# Fitting a minibinder to a SnoaL-like protein

Let's begin with the surface our binder covers. The target, a SnoaL-like protein from Actinomycetes, offers a leucine-rich hollow between its helices and strands, bordered by loops and several charged side chains. Across it lies a helical minibinder of 69 residues. Every structure we discuss is generated by a model, and every effect on binding is predicted from those structures rather than measured.

Here is the target: MNCLHRLMVSHHDHLADWLSEGKPGSFQAFLDAHDPDFSLVTVPGELLDLAALRSGLSRGGGSRPGLRIRISDMTHLIPGVCQFREQHEVDNRVVDMRIVTAVVRDGRVLGLQETARPVAED

And here is the starting binder: SEEEKERAVKEFQRAIKRIAKLYKAGKLTEEEVIKLRFKEELKLERVMKLSAISGTVLTMRIIDKILKE

Co-folded model of the target and the binder:
């Protein structure tokens, strides 16, 4: 169970290091954390595979100065499947919050599904 | 709405082109270009409801197309 938390934190730390500072090894470490059959379902409904991440993020190094990503409130649904809050901060200000479902296989991220919370109309 | 998303993409494209023109004219440093682009990316991502991953994928595609022209 703690392995999923560490994997998600490490995965997002590598991403944040790449996007904020362009650290050369962080992008490769980020990519290496994925299962070859990885898929991401974006909030708008686009399906991205690992090749799309590699090509789409490869020019993004250093594009988000001051970005940090925090993982919190992880719930383990079944073995290898978790949900957590993903908070994005820029210069200590929260700029985004998502709930994410992640699927892990053999110590690698197999799937991510991101959500957005619609504005509540109570 | 889809109309809001289309407008946001067009506004992002205009902003990127303006930033590129200012950079070529020597009016912006590289650091200023990165910061201005990031501000525009955040605006677009809020409308499109994108994360850092999907938002970067989208915005880098757009920027790459603009800069290759």
């Amino acid at each position: 169970m703690n392995c999923l938390h560490r994997l998600m934190v490490s995965h997002h730390d590598h991403l944040a290091d790449w996007l904020s500072e362009g650290k050369p090894g962080s992008f490769q470490a980020f990519l290496d954390a994925h299962d070859p059959d990885f898929s991401l379902v974006t909030v708008p409904g686009e399906l991205l595979d690992l090749a799309a991440l590699r090509s789409g993020l490869s020019r993004g190094g250093g594009s988000r100065p001051g970005l940090r990503i925090r993982i919190s409130d992880m719930t383990h649904l079944i073995p290898g499947v978790c949900q957590f809050r993903e908070q994005h901060e820029v210069d200590n200000r929260v700029v985004d919050m998502r709930i994410v479902t992640a699927v892990v296989r053999d110590g690698r991220v197999l799937g991510l599904q991101e959500t957005a919370r619609p504005v509540a109309e109570d | 709405s889809e109309e809001e998303k289309e407008r946001a993409v067009k506004e992002f494209q205009r902003a990127i082109k303006r930033i590129a023109k200012l950079y070529k004219a020597g009016k912006l440093t590289e650091e200023e270009v990165i910061k201005l682009r990031f501000k525009e990316e955040l605006k677009l991502e809020r409308v499109m409801k994108l994360s850092a991953i999907s938002g970067t994928v989208l915005t880098m595609r757009i920027i790459d197309k603009i800069l290759k022209e």

The binder's second helix lays Ile34 and Phe38 against the target loop carrying Arg64 and Pro65. A connecting loop brings binder Leu50 and Ser51 up to the target's strands. The third helix then sets Ile53 and Val57 among the target's leucines, and Met60 and Asp64 beside target Arg59.

We compare each variant with the best design so far, which we call the reference. Mutations are always in the binder.

## Ala52 to Pro

Changing Ala52 to Pro, at the start of the third helix, is predicted to boost binding. Alanine only grazes target Leu19, Arg64 and His88, whereas the proline ring rests against target Leu67 and His88. Proline is comfortable in a helix's first turn, so it may steady the backbone while filling space. This becomes our reference.

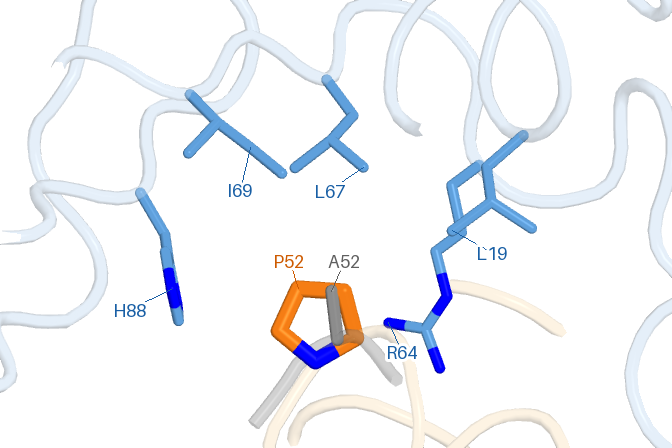
Ala52 to Pro near target Leu19, Arg64, Leu67 and His88, with the old side chain gray, the new one orange and target residues blue. Throughout, dashed lines are the polar contacts of just the one model drawn; the text follows the consensus of the predictions, so the two can differ.

## Leu50 to Glu and Asp64 to Glu

With Leu50 to Glu and Asp64 to Glu, we expect a far weaker binder. In the reference, Leu50 leans on target Pro44 and hydrogen-bonds through its backbone to target Arg98, while Asp64 pairs with target Arg59. The variant cannot be placed reliably. Putting charge on a nonpolar contact looks the harsher change, but we cannot separate the two.

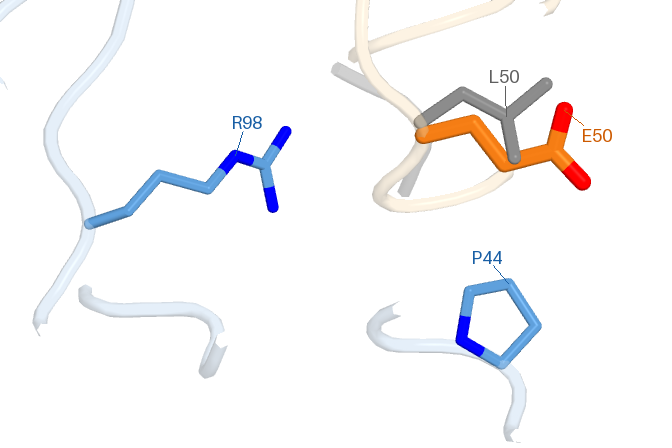
Leu50 to Glu, overlaid on the reference pose, beside target Pro44 and Arg98.

## Leu50 to Phe

Leu50 to Phe, alone, is predicted to diminish binding sharply. No dependable pose emerges to show what becomes of the contacts with target Pro44 and Arg98. Since phenylalanine is also nonpolar, this loop position probably depends on leucine's shape as well as its greasiness.

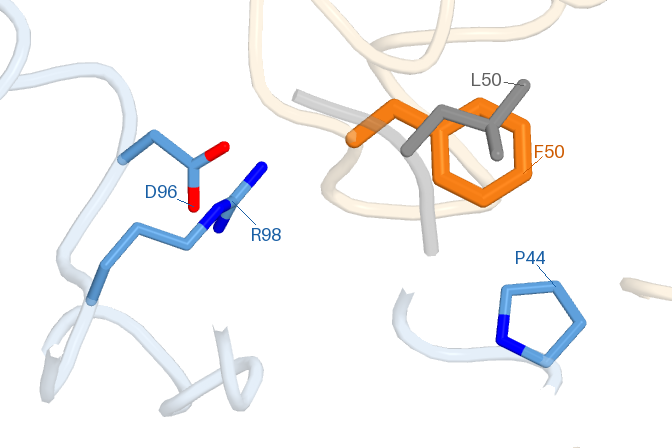
Leu50 to Phe with target Pro44, Asp96 and Arg98.

## Phe38 to His and Ile53 to Phe

Combine Phe38 to His with Ile53 to Phe, and the modelled interface deteriorates badly. Phe38 normally lies against target Arg64, Pro65 and Val90, and Ile53 nestles among target Leu15, Leu40 and Leu53. Added polarity at the first site or added bulk at the second could be responsible, but the new arrangement is too uncertain to tell.

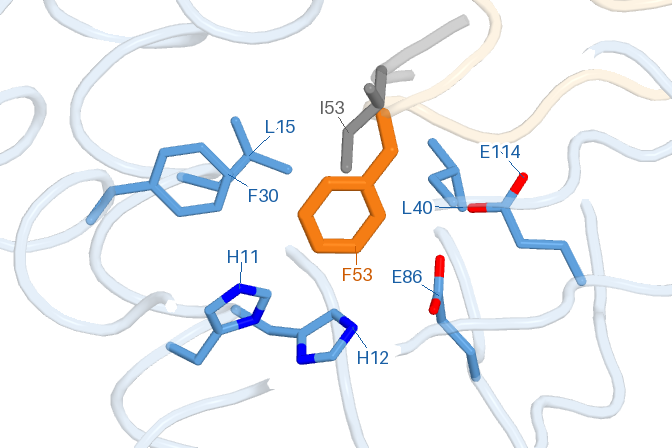
Ile53 to Phe amid target His12, Leu15, Phe30 and Leu40.

## Lys35 to Arg and Val57 to Ile

The variant with Lys35 to Arg and Val57 to Ile is predicted to bind more tightly. Lys35, on the second helix, has no consistent partner, but arginine reaches target Pro65. Ile57 keeps valine's contacts with target Gly56 and Leu57, and binder Ile53 now meets that leucine too. Fuller packing plausibly explains the gain, and we carry both mutations forward without knowing their separate shares.

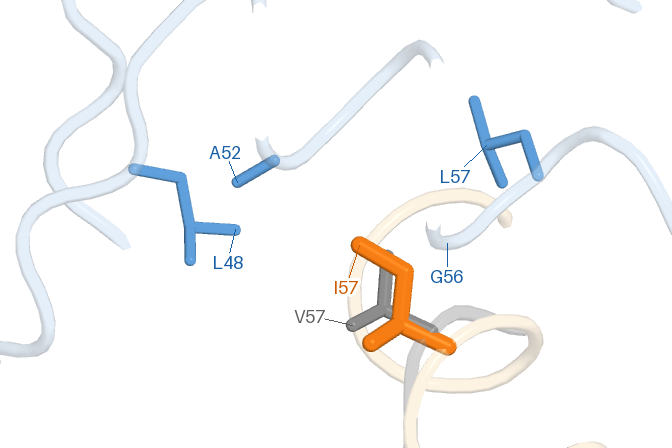
Val57 to Ile beside target Leu48, Ala52, Gly56 and Leu57.

## Glu41 to Asp and Pro52 to Thr

Together, Glu41 to Asp and Pro52 to Thr are predicted to destabilize the complex greatly. Glu41, on the second helix, forms a salt bridge with target Arg64, which the shorter aspartate hardly reaches. Thr52 touches that arginine and hydrogen-bonds to target His88, but gives up target Leu67. Binder Ile53 also loses target Leu57. Apparently the new hydrogen bond cannot repay these losses.

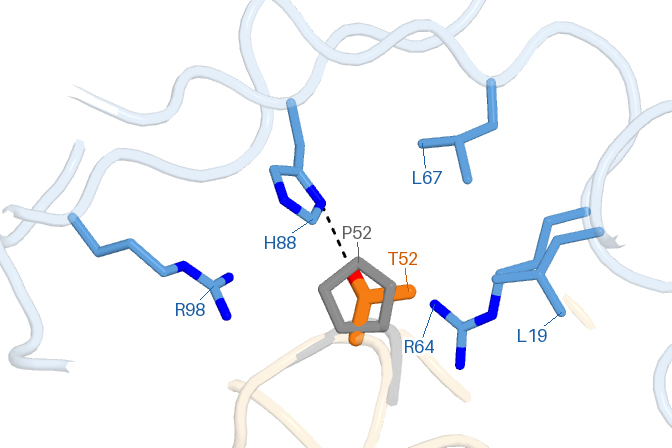
Pro52 to Thr with target Arg64, Leu67 and His88.

## Ser51 to Thr and Asp64 to Asn

Ser51 to Thr with Asp64 to Asn is expected to give a weaker binder. Thr51 preserves the hydrogen bond to target Glu114 and adds contact with target Arg98. Neutral Asn64 touches target Arg59 but cannot keep the salt bridge, and binder Lys68 now sits near that arginine, positive beside positive. Charge is the likelier explanation, though neither mutation is tested alone.

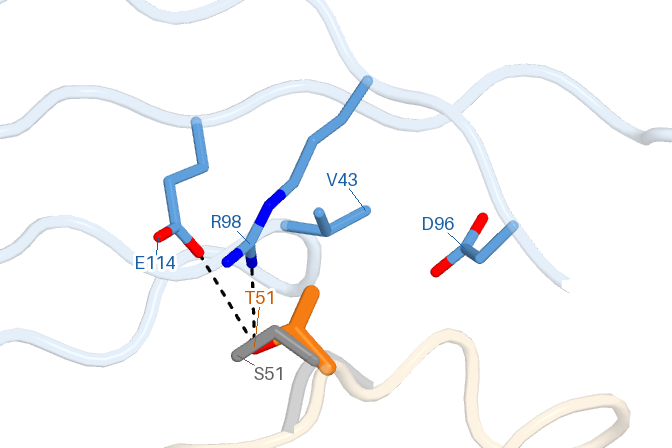
Ser51 to Thr near target Val43, Asp96, Arg98 and Glu114.

## Ile34 to Asn

Ile34 to Asn is predicted to diminish binding. Isoleucine covers target Ser63 and Pro65; asparagine trades that for a hydrogen bond to the backbone of target Gly62. Binder Arg37 picks up target Ser63, while Met60 loses target Gly60. Nonpolar cover seems worth more on this loop than the new polar contacts.

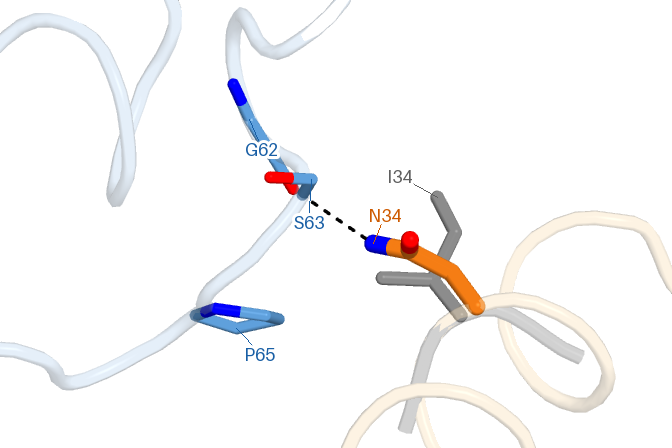
Ile34 to Asn beside target Gly62, Ser63 and Pro65.

## Phe38 to Leu and Pro52 to Ser

With Phe38 to Leu and Pro52 to Ser, the design is predicted to bind more weakly. Leu38 retains target Arg64 but lets go of Pro65 and Val90. Ser52 hydrogen-bonds to target His88 without reaching Leu67. Binder Leu42 gains target Val95, yet this seems too little to replace the packing of the two rings.

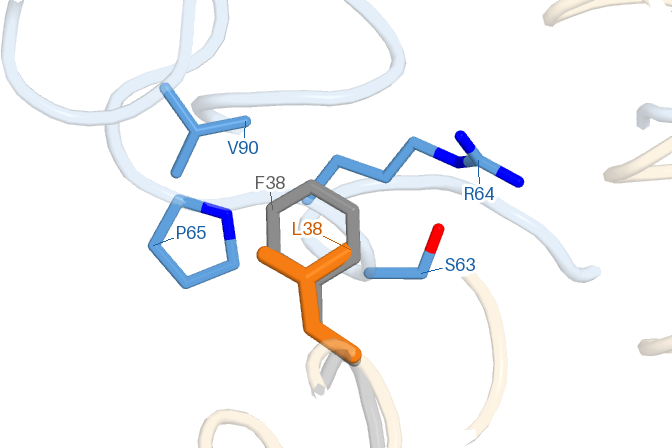
Phe38 to Leu with target Ser63, Arg64, Pro65 and Val90.

## Leu42 to Val and Ile57 to Ser

After Leu42 to Val and Ile57 to Ser, the modelled interface deteriorates severely. In the reference, Leu42 on the second helix merely brushes the target, while Ile57 sits against target Gly56 and Leu57. That makes the small, polar serine our main suspect, although there is no trustworthy pose to check.

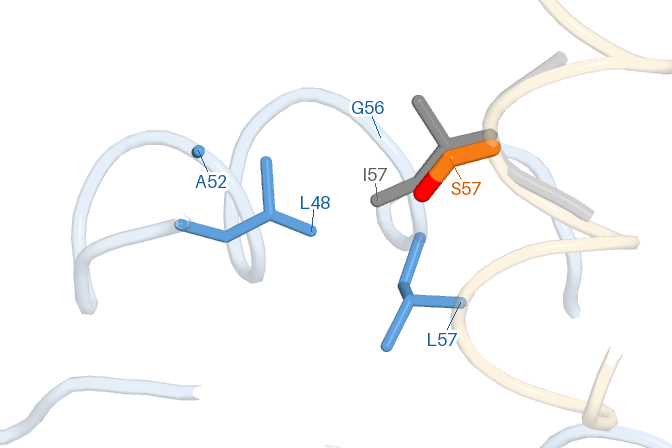
Ile57 to Ser near target Leu48, Ala52, Gly56 and Leu57.

## Phe38 to Ala and Ser51 to Gln

Pairing Phe38 to Ala with Ser51 to Gln is expected to make a much weaker binder. Alanine removes the ring that spans target Arg64, Pro65 and Val90, and glutamine may be too long to reproduce serine's hydrogen bond to target Glu114. With the binder's placement unresolved, both explanations remain inferences.

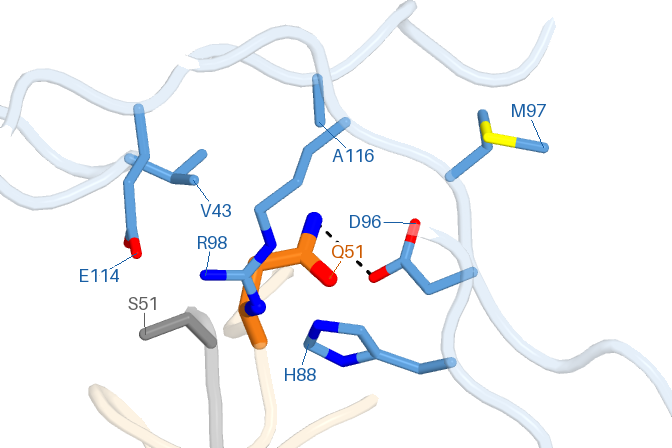
Ser51 to Gln among target His88, Asp96, Arg98 and Glu114.

## Glu45 to Asp and Met60 to Tyr

Glu45 to Asp and Met60 to Tyr are jointly predicted to stabilize the complex. Asp45, on the second helix, keeps the salt bridge to target Arg64 despite being shorter. Tyr60 covers target Arg59 and Gly60 as methionine does, and adds a hydrogen bond to that arginine's backbone.

Elsewhere, binder Leu42 settles against target Val90, the backbone of binder Lys49 bonds to target Arg98, and binder Arg61 recovers its original salt bridge with target Glu46. Tyrosine's mix of packing and hydrogen bonding is an appealing explanation, but the credit belongs to the pair. Both enter the reference.

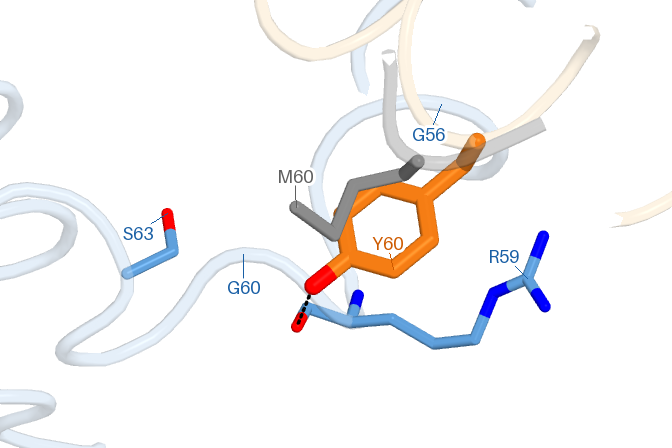
Met60 to Tyr beside target Gly56, Arg59, Gly60 and Ser63.

## Leu42 to Arg and Ile53 to Arg

Introducing Leu42 to Arg and Ile53 to Arg is predicted to diminish binding drastically. Leu42 touches target Val90, and Ile53 occupies the target's leucine-lined hollow. No convincing pose remains, perhaps because both sites would have to take a long, charged side chain out of water.

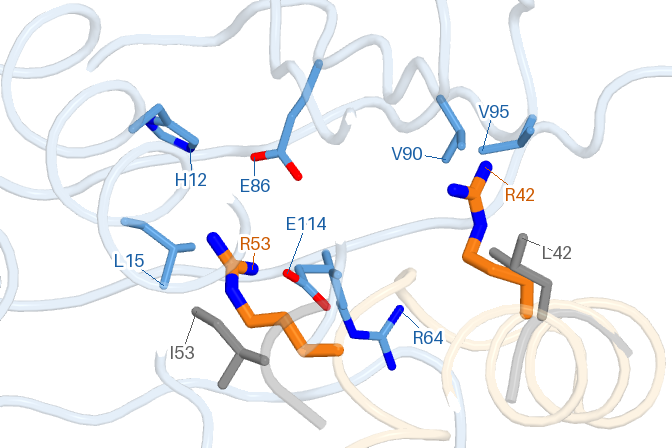
Ile53 to Arg and Leu42 to Arg, overlaid on the reference pose, with target Leu15, Arg64, Glu86, Val90 and Glu114.

## Ile34 to Ala and Ile53 to Arg

The variant carrying Ile34 to Ala and Ile53 to Arg is predicted to bind far more weakly. Ala34 keeps target Pro65 but loses Ser63, and binder Leu42 leaves target Val90. Arg53 looks well connected, with salt bridges to target Glu86 and Glu114, a hydrogen bond to target His12, and packing against target Leu15, Leu40 and Leu112. However, it abandons target Leu53 and Leu57. Burying a charge can cost more than its new partners return, and that may be happening here.

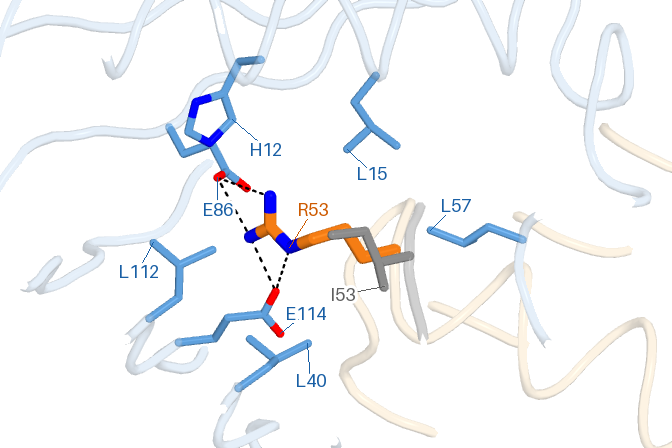
Ile53 to Arg among target His12, Leu15, Leu40, Glu86, Leu112 and Glu114.

## Ile53 to Arg and Tyr60 to Met

Ile53 to Arg plus Tyr60 to Met is predicted to destabilize the complex severely. The whole binder shifts. Arg53 finds no lasting partner, and position 60 moves from target Arg59 and Gly60 to target Gly111, Leu112 and Gln113. Binder Ile34, Arg35 and Glu41 lose contacts with the target loop. Since earlier references accommodate methionine, arginine is the more probable cause.

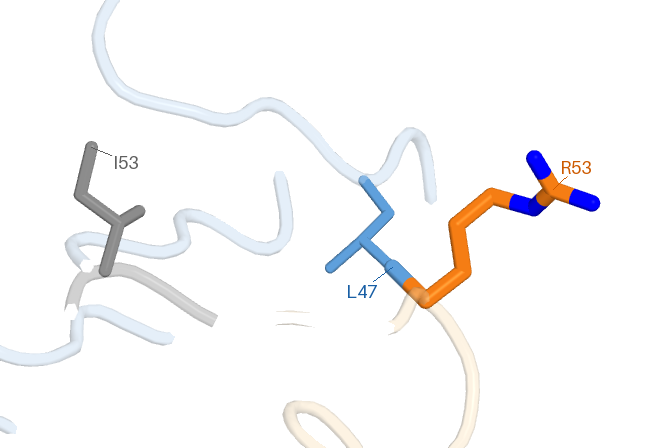
Ile53 to Arg near target Leu47, with the reference binder overlaid on the new pose.

## Glu41 to Met and Ile53 to Arg

From Glu41 to Met with Ile53 to Arg, we expect a much weaker binder. Methionine cannot keep the salt bridge to target Arg64, arginine again replaces the side chain in the hollow, and the pose is uncertain. Arg53 never appears alone, but its poor showing with every companion suggests a shared cause.

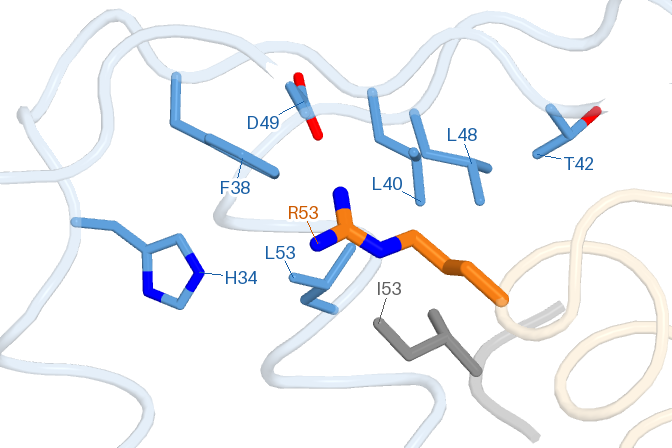
Ile53 to Arg, overlaid on the reference pose, with target Leu40, Thr42, Leu48 and Leu53.

## Phe38 to Ile

With Phe38 to Ile as the only mutation, the modelled interface deteriorates sharply. Here we can assign the loss to one position, although we have no reliable new contacts to inspect. A compact, branched side chain probably cannot stretch across target Arg64, Pro65 and Val90 as the flat ring does.

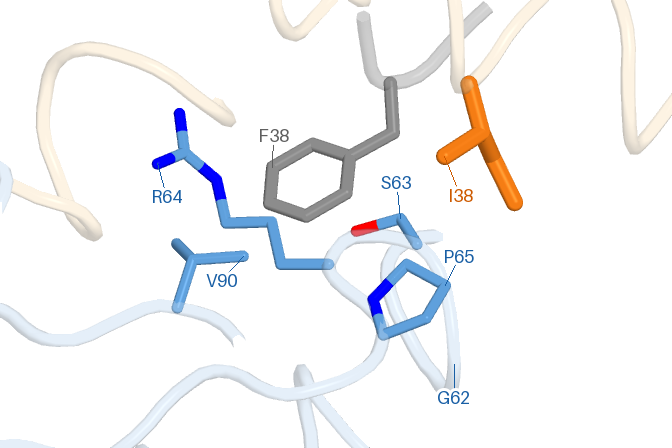
Phe38 to Ile beside target Ser63, Arg64, Pro65 and Val90.

## Gly55 to Tyr and Tyr60 to Glu

Gly55 to Tyr alongside Tyr60 to Glu is predicted to diminish binding greatly. Gly55, on the third helix, just skims target Arg64, so a large ring there may crowd the interface. Glu60 removes the ring covering target Arg59 and Gly60. It could in principle pair with Arg59, but no credible pose supports that.

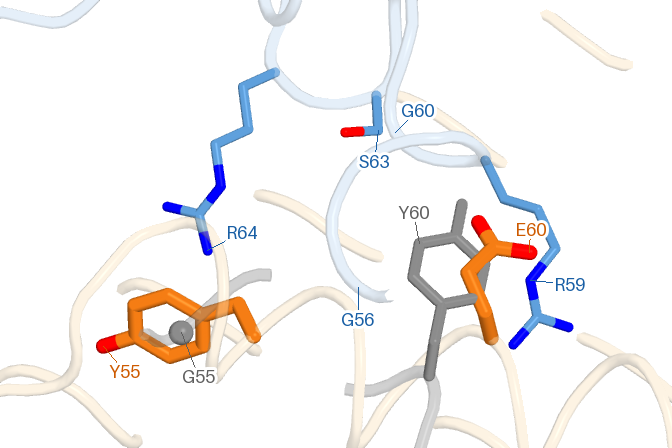
Tyr60 to Glu and Gly55 to Tyr, overlaid on the reference pose, with target Arg59, Gly60 and Arg64.

## Phe38 to Trp and Leu50 to Lys

With Phe38 to Trp and Leu50 to Lys, the design is predicted to bind much more weakly. Tryptophan may be too large for phenylalanine's place by target Pro65 and Val90, and lysine brings charge to leucine's contact with target Pro44. Without a settled pose, we cannot choose between them.

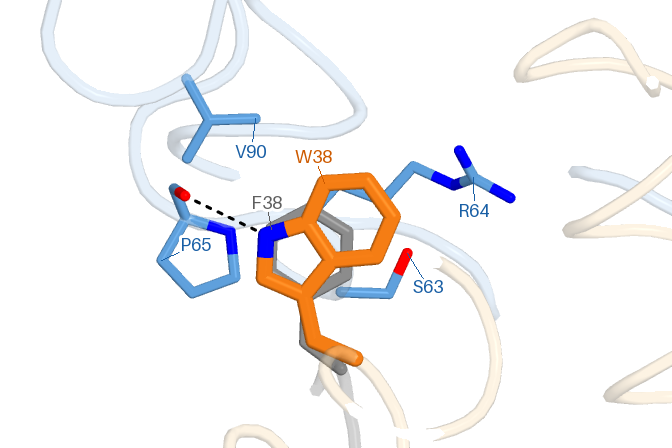
Phe38 to Trp with target Ser63, Arg64, Pro65 and Val90.

## What this target wants from a binder

Our best design carries Lys35 to Arg, Glu45 to Asp, Ala52 to Pro, Val57 to Ile and Met60 to Tyr, and it is predicted to bind far more tightly than the starting design.

Its sequence is: SEEEKERAVKEFQRAIKRIAKLYKAGKLTEEEVIRLRFKEELKLDRVMKLSPISGTILTYRIIDKILKE

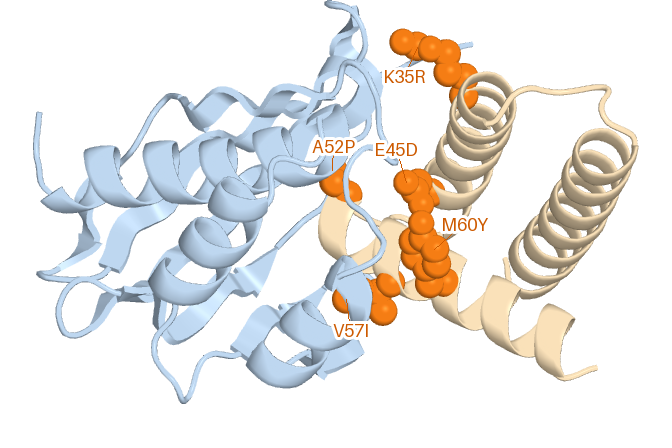
The final complex, with the target pale blue, the binder pale orange and side chains that differ from the start as orange spheres.

At the center, the predictions favor closely fitted nonpolar side chains: binder Ile53 in the leucine-lined hollow, Ile57 beside it, and Pro52 against target Leu67 and His88. They also favor binder Ile34 and Phe38 around target Pro65, and binder Leu50 against target Pro44. At positions 38 and 50, even the nonpolar substitutes tried fare poorly.

Around that center, they favor acidic side chains that reach the target's arginines: binder Glu41 and Asp45 for target Arg64, and binder Asp64 for target Arg59. Binder Arg35 and Tyr60 extend the contact along the target loop, though each is supported only as part of a pair.

Finally, the predictions argue against putting arginine in the hollow, removing those salt bridges, or exchanging fitted packing for a polar group, even one that makes a new hydrogen bond. The favored designs keep their nonpolar contacts and add to them.